# Minibinder variants against a heterokaryon incompatibility domain-containing protein

The target is a heterokaryon incompatibility domain-containing protein from Pleosporineae.

Target sequence: MKCYVYLSDVLTDSRDQLDPSFRSWEPAFRNSRWFTRGWTLQELLAPSSVEFFCSKGNRIGDKRSLAQEIHSITKIAIQALEGTPLSEFSVDERMSWAKIRQTKREEDRAYSLLGIFDIHMPLMYGKGASNALGRLQRKIERSLRLSSAGR

Starting binder: MSRRRVFRDPEGNSLIYEREAGIAVTVYYSPSDPISPMERMRRFVRRLVREGRIDADDVPPFILEELQ

Structure prediction before any mutation:
Amino acid sequence: MKCYVYLSDVLTDSRDQLDPSFRSWEPAFRNSRWFTRGWTLQELLAPSSVEFFCSKGNRIGDKRSLAQEIHSITKIAIQALEGTPLSEFSVDERMSWAKIRQTKREEDRAYSLLGIFDIHMPLMYGKGASNALGRLQRKIERSLRLSSAGR
Amino acid sequence: MSRRRVFRDPEGNSLIYEREAGIAVTVYYSPSDPISPMERMRRFVRRLVREGRIDADDVPPFILEELQ
């Protein structure tokens, strides 16, 4: 599975083309709204390969080559960006990755994490983010208990 | 407020679009397939544009260019 990401708010400067060491794209990349949206967390972490492009279609880099920049923006562990299975990270750490994310509905903060934990649960709205996060937490804890019990 | 759109095909390829953030295109491929993942992505996006599901103006121009 391979993901291609085109960042509408990242432009290249002609100086970047003349001197590749001058990374004028980097401030825009670090401030890109892409990293603040709830839906982008799964698109960043689930694929084995994620490639980033500016709005004009020039390649900026990929999840591995930009891991330091992405870590600085999102606080996602470098090892997760480099392909370490997400199950090797604590539940609390994986939940923290959603803290800076914006969602249209507050409950979607929890629902954006379903693919990170491989959880299925009903999407219910109107009870608030704390309710949705609580339901997610209980599903995770049940999953861990069943796994440790060997079935 | 930007509106997220999601398009999927029967093979599980997906495009997620939000005007102010950008586009993410995910494709499935086999290493033995003669069609590259990039070309699969381009064909998928071009089909969505042709079908009127996304605006050509919202897509990076290089996706719409013909290959030589």

All structures and binding outcomes here are computational predictions, and none is an experimental measurement.

## 1. E18H

Glu18, on the binder's second strand, forms a salt bridge with target Arg37 and a hydrogen bond to Trp39. Replacing it with histidine is predicted to strengthen binding greatly, making this variant the current lead. His18 lies against target Trp34, Thr40 and Glu43 and hydrogen-bonds to Glu43, while binder Arg4 gains a salt bridge to that glutamate. A neutral hydrogen-bonding ring probably suits this acidic neighbor better than a carboxylate does.

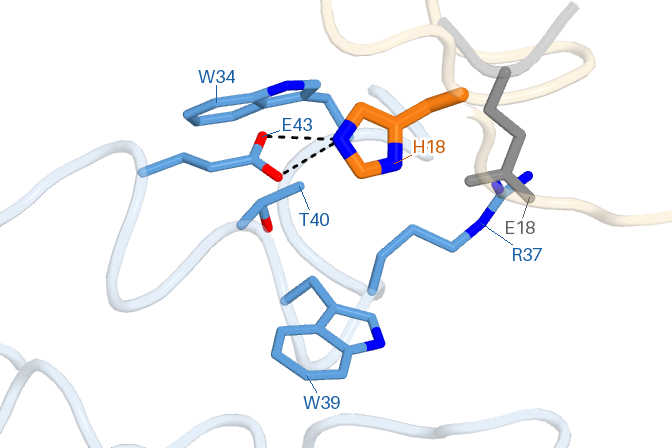
E18H (old side chain gray, new orange) beside target Trp34, Arg37, Trp39, Thr40 and Glu43 (blue). In every panel, a dashed line is a polar contact in that particular model; the description keeps to bonds found in a majority of the models.

## 2. V25A and T26D

On the binder's third strand, Val25 pairs with the backbone of target Tyr4, and Thr26 touches target Met1. The variant falls far behind the current lead in the prediction. The model cannot place it reliably, perhaps because alanine and aspartate both favor strands less than the residues they replace.

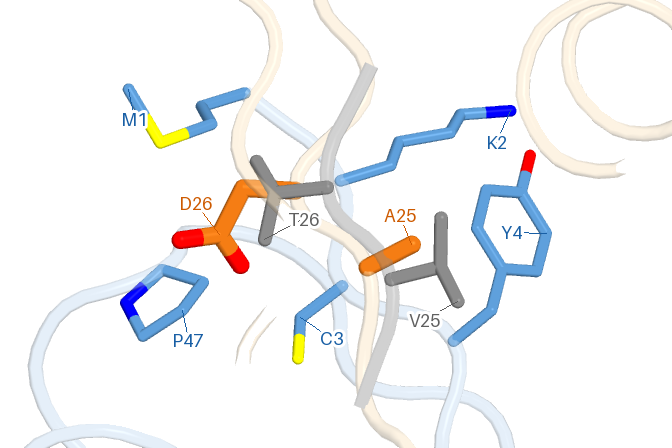
V25A and T26D near target Met1, Lys2, Cys3 and Tyr4.

## 3. I16K and Y28F

Binder strand residues Ile16 and Tyr28 rest against target Glu43 and Met1, respectively. Predicted affinity decreases, and neither mutation is kept. Both contacts persist, but Lys16 makes no salt bridge to Glu43 and binder Arg4 loses its own, which may contribute.

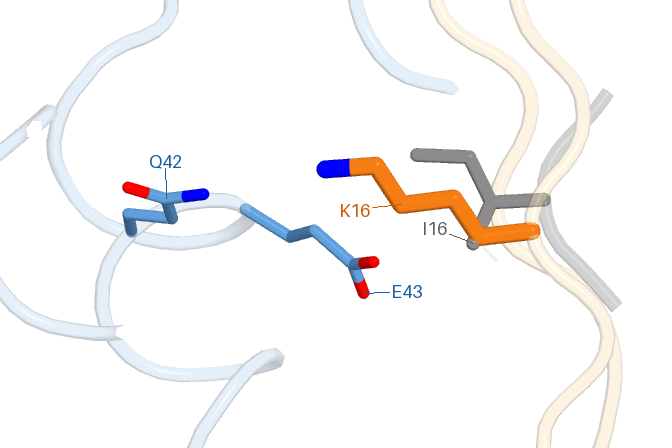
I16K beside target Gln42 and Glu43.

## 4. I23P and V27L

Binder Ile23, just before the third strand, touches target Tyr6 and pairs with its backbone; Val27 pairs with target Lys2. By the model, this variant is far less likely to bind, and it is set aside. No dependable pose emerges. Proline lacks an amide hydrogen and could disturb the pairing, although its effect is not isolated.

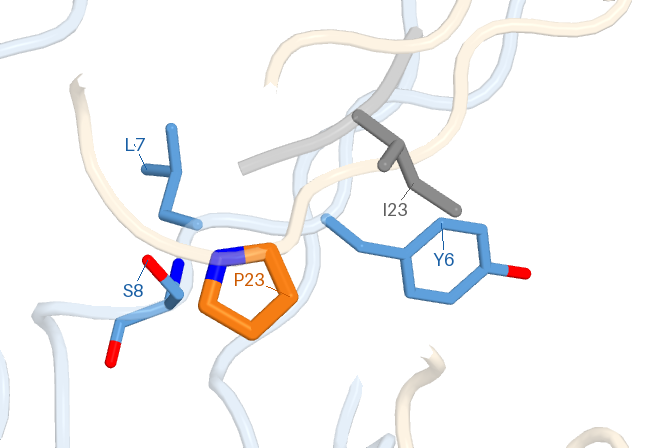
I23P near target Tyr6, Leu7 and Ser8, with the variant superimposed on the earlier design's pose.

## 5. E20D and I63F

In the binder's loops, Glu20 only grazes target Ser8, Asp9, Arg33 and Arg37, while Ile63 contacts target Tyr6. The variant is predicted to bind more tightly and becomes the current lead. Asp20 makes a hydrogen bond to target Arg33 involving the backbone, and Phe63 stays on Tyr6. A better-seated loop or aromatic packing could be responsible.

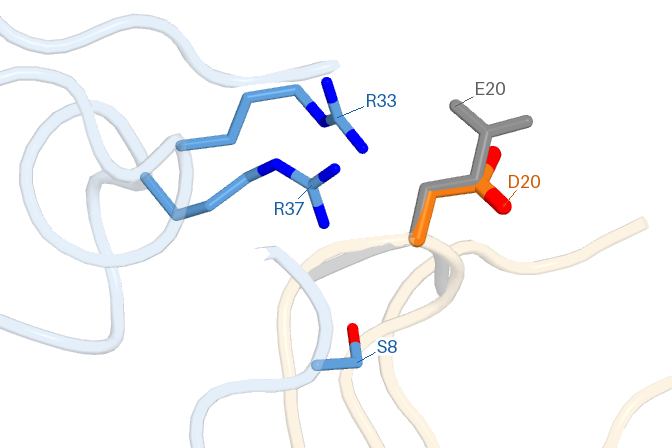
E20D beside target Ser8, Arg33 and Arg37.

## 6. I23P and V27L with Asp20 and Phe63

Binder Ile23 still pairs with target Tyr6, while Val27 pairs with Lys2 and touches Tyr4. On this background the two mutations come out ahead in the prediction, and both join the current lead. The strand slides by two residues: binder Pro23 now pairs with target Ser8, Val25 with Tyr6, and Leu27 with Tyr4. Binder Thr26 also gains a hydrogen bond to target Glu43. The new register probably accommodates proline, and the contrast with variant 4 shows how much the surrounding sequence matters.

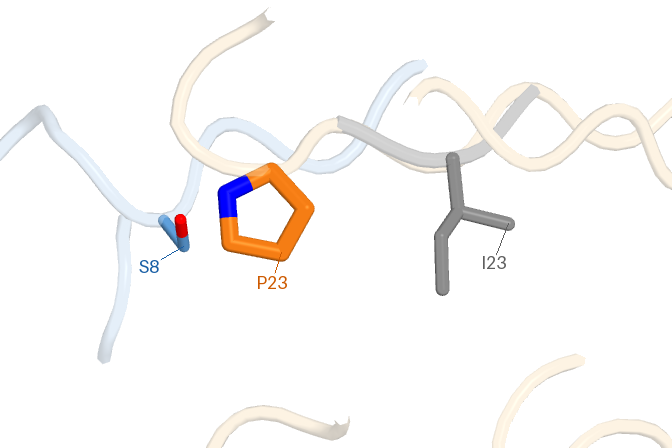
I23P beside target Ser8, with the earlier binder superimposed on the new pose.

## 7. R4I and V25P

Arg4, on the binder's first strand, lies against target Trp39; Val25 touches and pairs with target Tyr6. Predicted affinity drops sharply, and the current lead stands. The new residues retain these contacts, but binder Gly22 and Pro23 lose backbone hydrogen bonds to target Ser8, and His18 leaves target Thr40. A proline within the strand may distort the preceding loop.

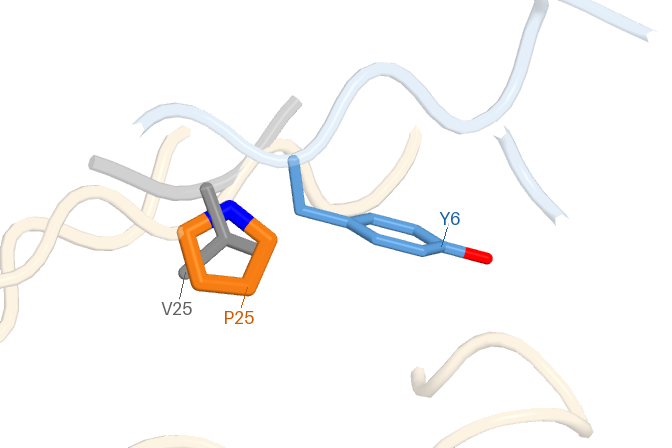
V25P beside target Tyr6.

## 8. L27V and S32D

Binder Leu27 pairs with target Tyr4, whereas loop residue Ser32 has no consistent partner. This variant is predicted to bind much more weakly and is dropped. Val27 keeps the pairing, Asp32 finds no stable contact, and binder Tyr28 reaches target Pro47. These contacts do not explain the loss.

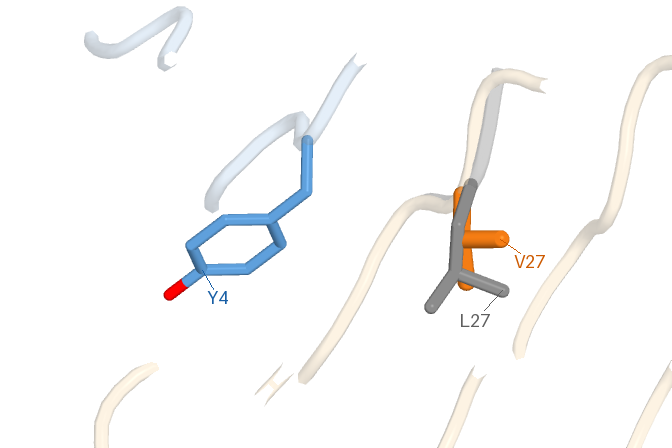
L27V beside target Tyr4.

## 9. L27I and F62Y

Binder Leu27 pairs with target Tyr4, and Phe62, in the C-terminal loop, sits against target Tyr6, Lys56 and Gly57. The mutations are predicted to weaken binding severely, so neither is retained. Tyr62 keeps the same neighbors, but Ile27 moves to target Met1 as the strand slips: binder Ala24 pairs with Tyr6, and Thr26 with Tyr4. Together with variant 8, this suggests that β-branching at position 27 suits the current lead poorly, though neither variant isolates it.

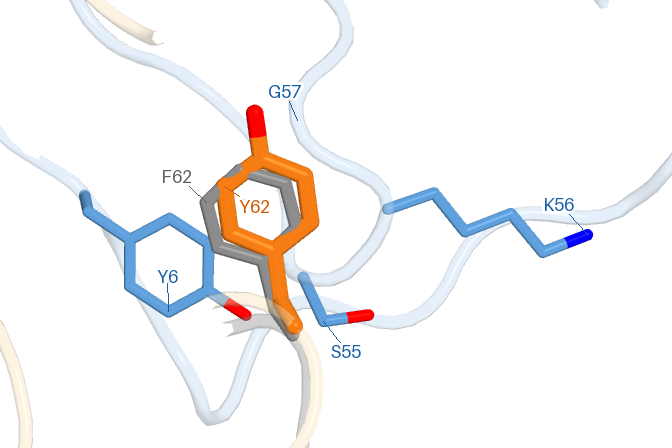
F62Y beside target Tyr6, Ser55, Lys56 and Gly57.

## 10. H18N and A24I

Binder His18 contacts target Thr40 and hydrogen-bonds to Glu43, while Ala24, on the third strand, meets target Trp34. The variant trails the current lead by a wide margin in the prediction. Asn18 merely brushes target Arg37, Ile24 touches Leu7 and Trp34, and binder Pro23 loses its pairing with Ser8. Either the missing histidine contacts or crowding by isoleucine could account for this.

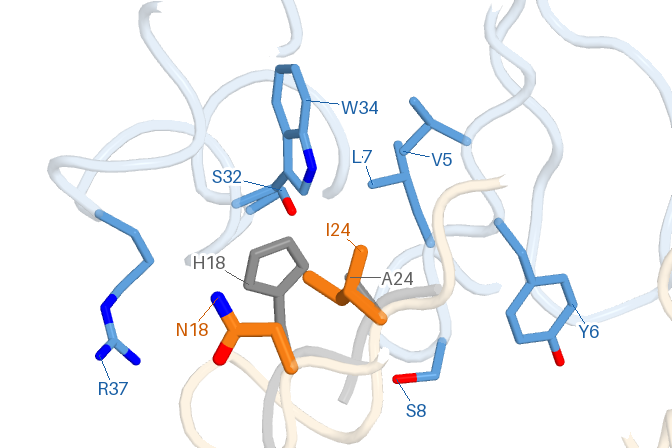
H18N and A24I near target Leu7, Ser8, Trp34 and Arg37.

## 11. R4F

Binder Arg4 rests on target Trp39. With phenylalanine here, predicted affinity decreases, and arginine stays. Phe4 also contacts Trp39, so the difference may lie in charge: arginine can form a cation–π interaction with tryptophan and complement nearby target Glu43.

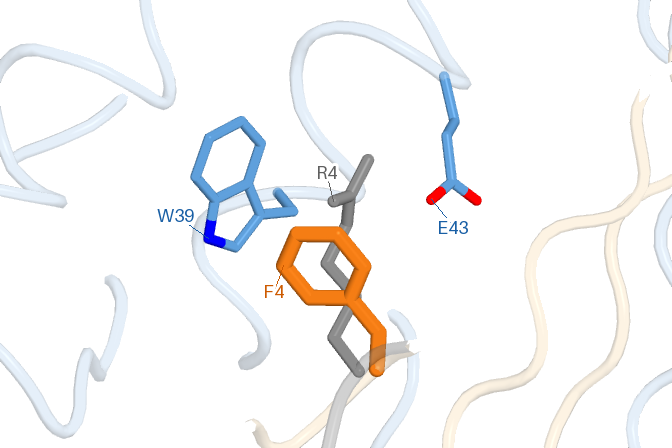
R4F beside target Trp39 and Glu43.

## 12. R3A and Y29A

In the binder's loops, Arg3 touches target Lys104, and Tyr29 pairs with target Lys2 while contacting Tyr4. The model rates this variant more likely to bind, and it becomes the current lead. Ala3 has no lasting contact, whereas Ala29 preserves both of the tyrosine's. Removing a positive charge beside Lys104 may help, and the ring at position 29 appears dispensable.

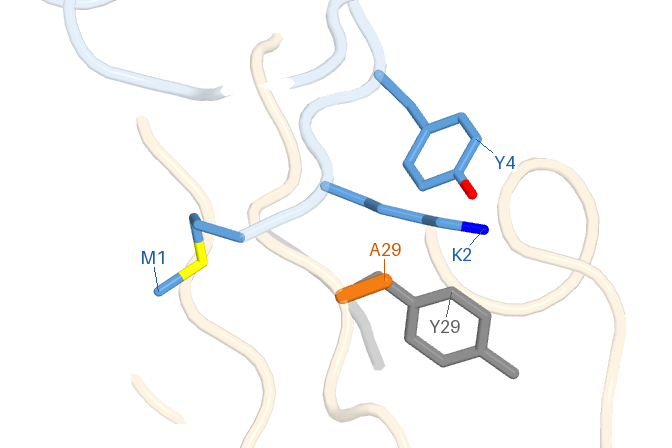
Y29A beside target Met1, Lys2 and Tyr4.

## 13. V25Y

Binder Val25 lies against target Tyr6 and pairs with its backbone. Predicted affinity is essentially unchanged, so valine remains. Tyr25 keeps both interactions while packing elsewhere reshuffles, suggesting room for a larger strand-favoring residue but little benefit from it.

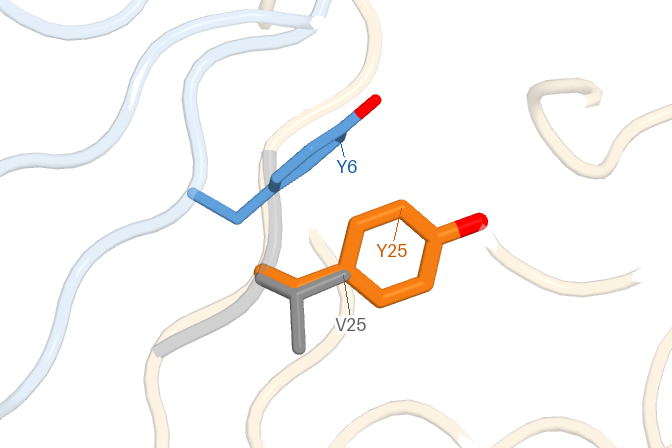
V25Y beside target Tyr6.

## 14. M38L and P60F

Met38, in the binder's helix, touches target Phe53; loop residue Pro60 contacts target Tyr6 and Ser8. The variant comes out behind in the prediction and is not pursued. Leu38 meets target Gly57 instead, and Phe60 retains only Ser8. Lost packing against either aromatic residue may be the cause.

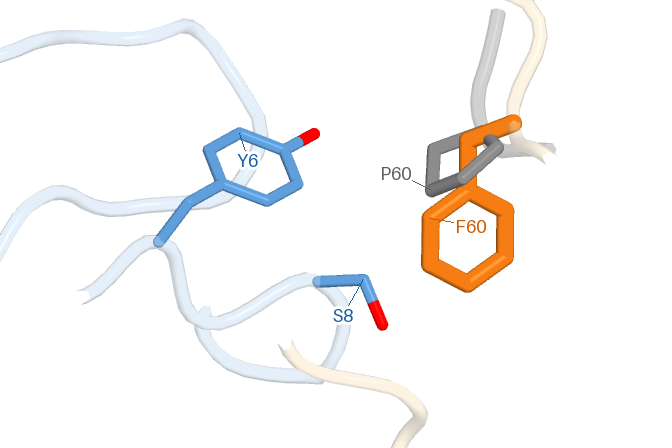
P60F beside target Tyr6 and Ser8.

## 15. P60L and F62L

Binder Pro60 and Phe62 both contact target Tyr6, with Pro60 also touching Ser8 and Phe62 reaching Lys56 and Gly57. The variant is predicted to bind about as tightly as the current lead, which is retained. Both leucines contact only Tyr6, suggesting that nonpolar cover of this ring matters more than the peripheral contacts.

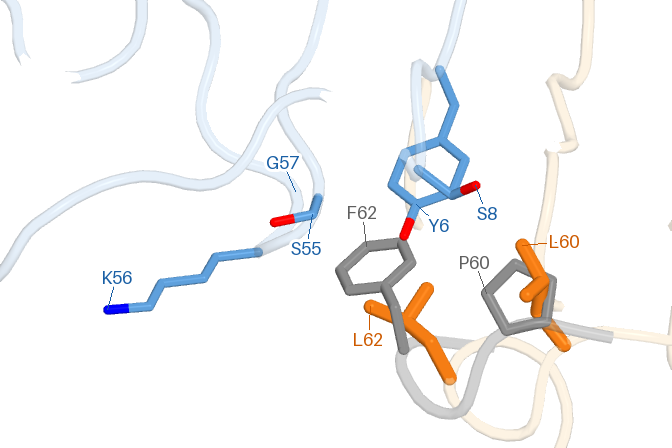
P60L and F62L near target Tyr6, Ser8, Lys56 and Gly57.

## 16. T26I and P60S

Binder Thr26 hydrogen-bonds to target Glu43, and Pro60 touches target Tyr6 and Ser8. These mutations are predicted to weaken binding and are discarded. Ile26 contacts target Val5, Trp34 and Glu43 but has no hydroxyl to offer the carboxylate. Ser60 hydrogen-bonds to Tyr6, while binder Asp20 loses a salt bridge to target Arg37. The lost polar contacts may outweigh the additions.

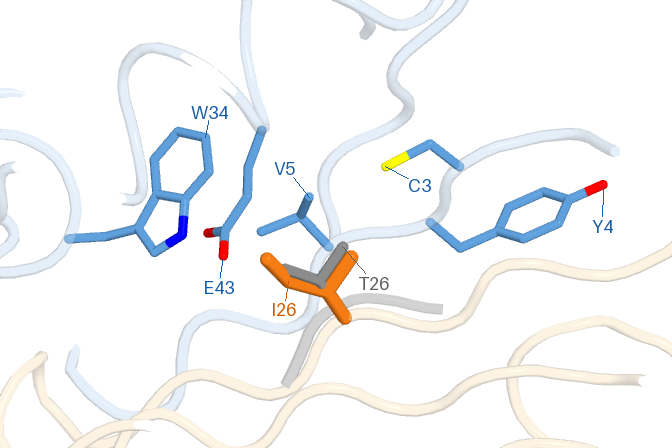
T26I near target Val5, Trp34 and Glu43.

## 17. P23E and T26I

Binder Pro23 pairs with target Ser8, and Thr26 hydrogen-bonds to target Glu43. By the model, the variant is less likely to bind than the current lead, which stands. Glu23 keeps a hydrogen bond to Ser8 but loses the backbone pairing, and Ile26 again trades a hydrogen bond for nonpolar packing. Both T26I variants point toward a preference for threonine, although each carries another mutation.

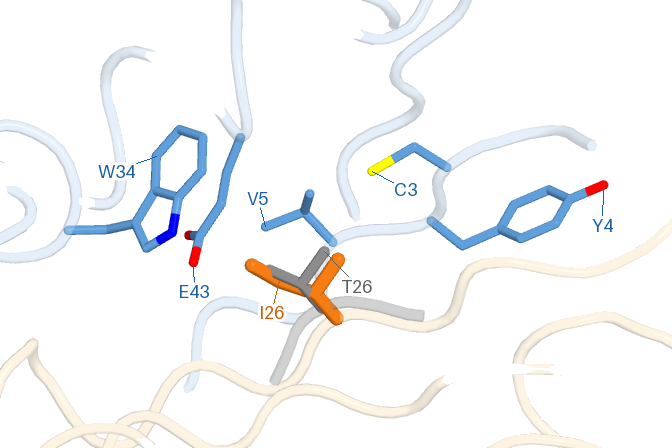
T26I among target Cys3, Tyr4, Val5, Trp34 and Glu43.

## Final design and target preferences

The best design is variant 12, carrying R3A, E18H, E20D, I23P, V27L, Y29A and I63F. It has a confidently modelled interface and is predicted to bind far more tightly than the starting binder.

Final binder: MSARRVFRDPEGNSLIYHRDAGPAVTLYASPSDPISPMERMRRFVRRLVREGRIDADDVPPFFLEELQ

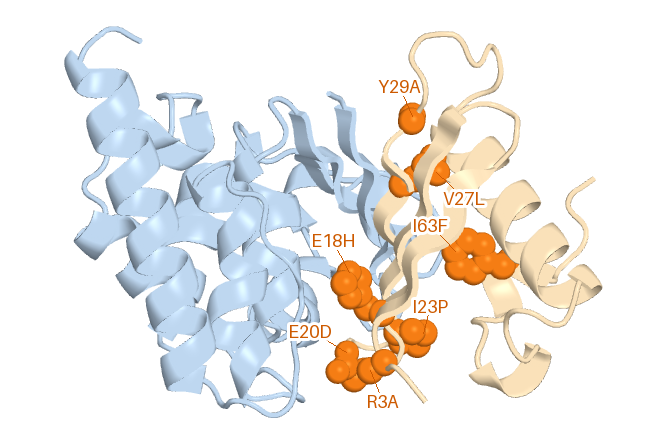
The final complex, with the target pale blue, the binder pale orange and side chains differing from the start as orange spheres.

The predictions favor a binder that pairs along the target's N-terminal strand, with binder Pro23, Val25, Leu27 and Ala29 opposite target Ser8, Tyr6, Tyr4 and Lys2. Position 25 accepts valine or tyrosine. Nonpolar side chains at binder positions 41, 60, 62 and 63 cover target Tyr6, with leucine tolerated at 60 and 62, while binder Met38 meets target Phe53.

On the neighboring target surface, the predictions favor hydrogen-bonding side chains, binder His18 and Thr26, at Glu43. Binder Arg4 suits target Trp39, Asp20 complements Arg37, and the small Ala24 fits against Trp34.

The clearest substitutions to avoid are glutamate at binder position 18 and phenylalanine at 4. Evidence from paired mutations also cautions against proline or alanine at 25, aspartate or isoleucine at 26, and β-branched residues at 27 in the final register.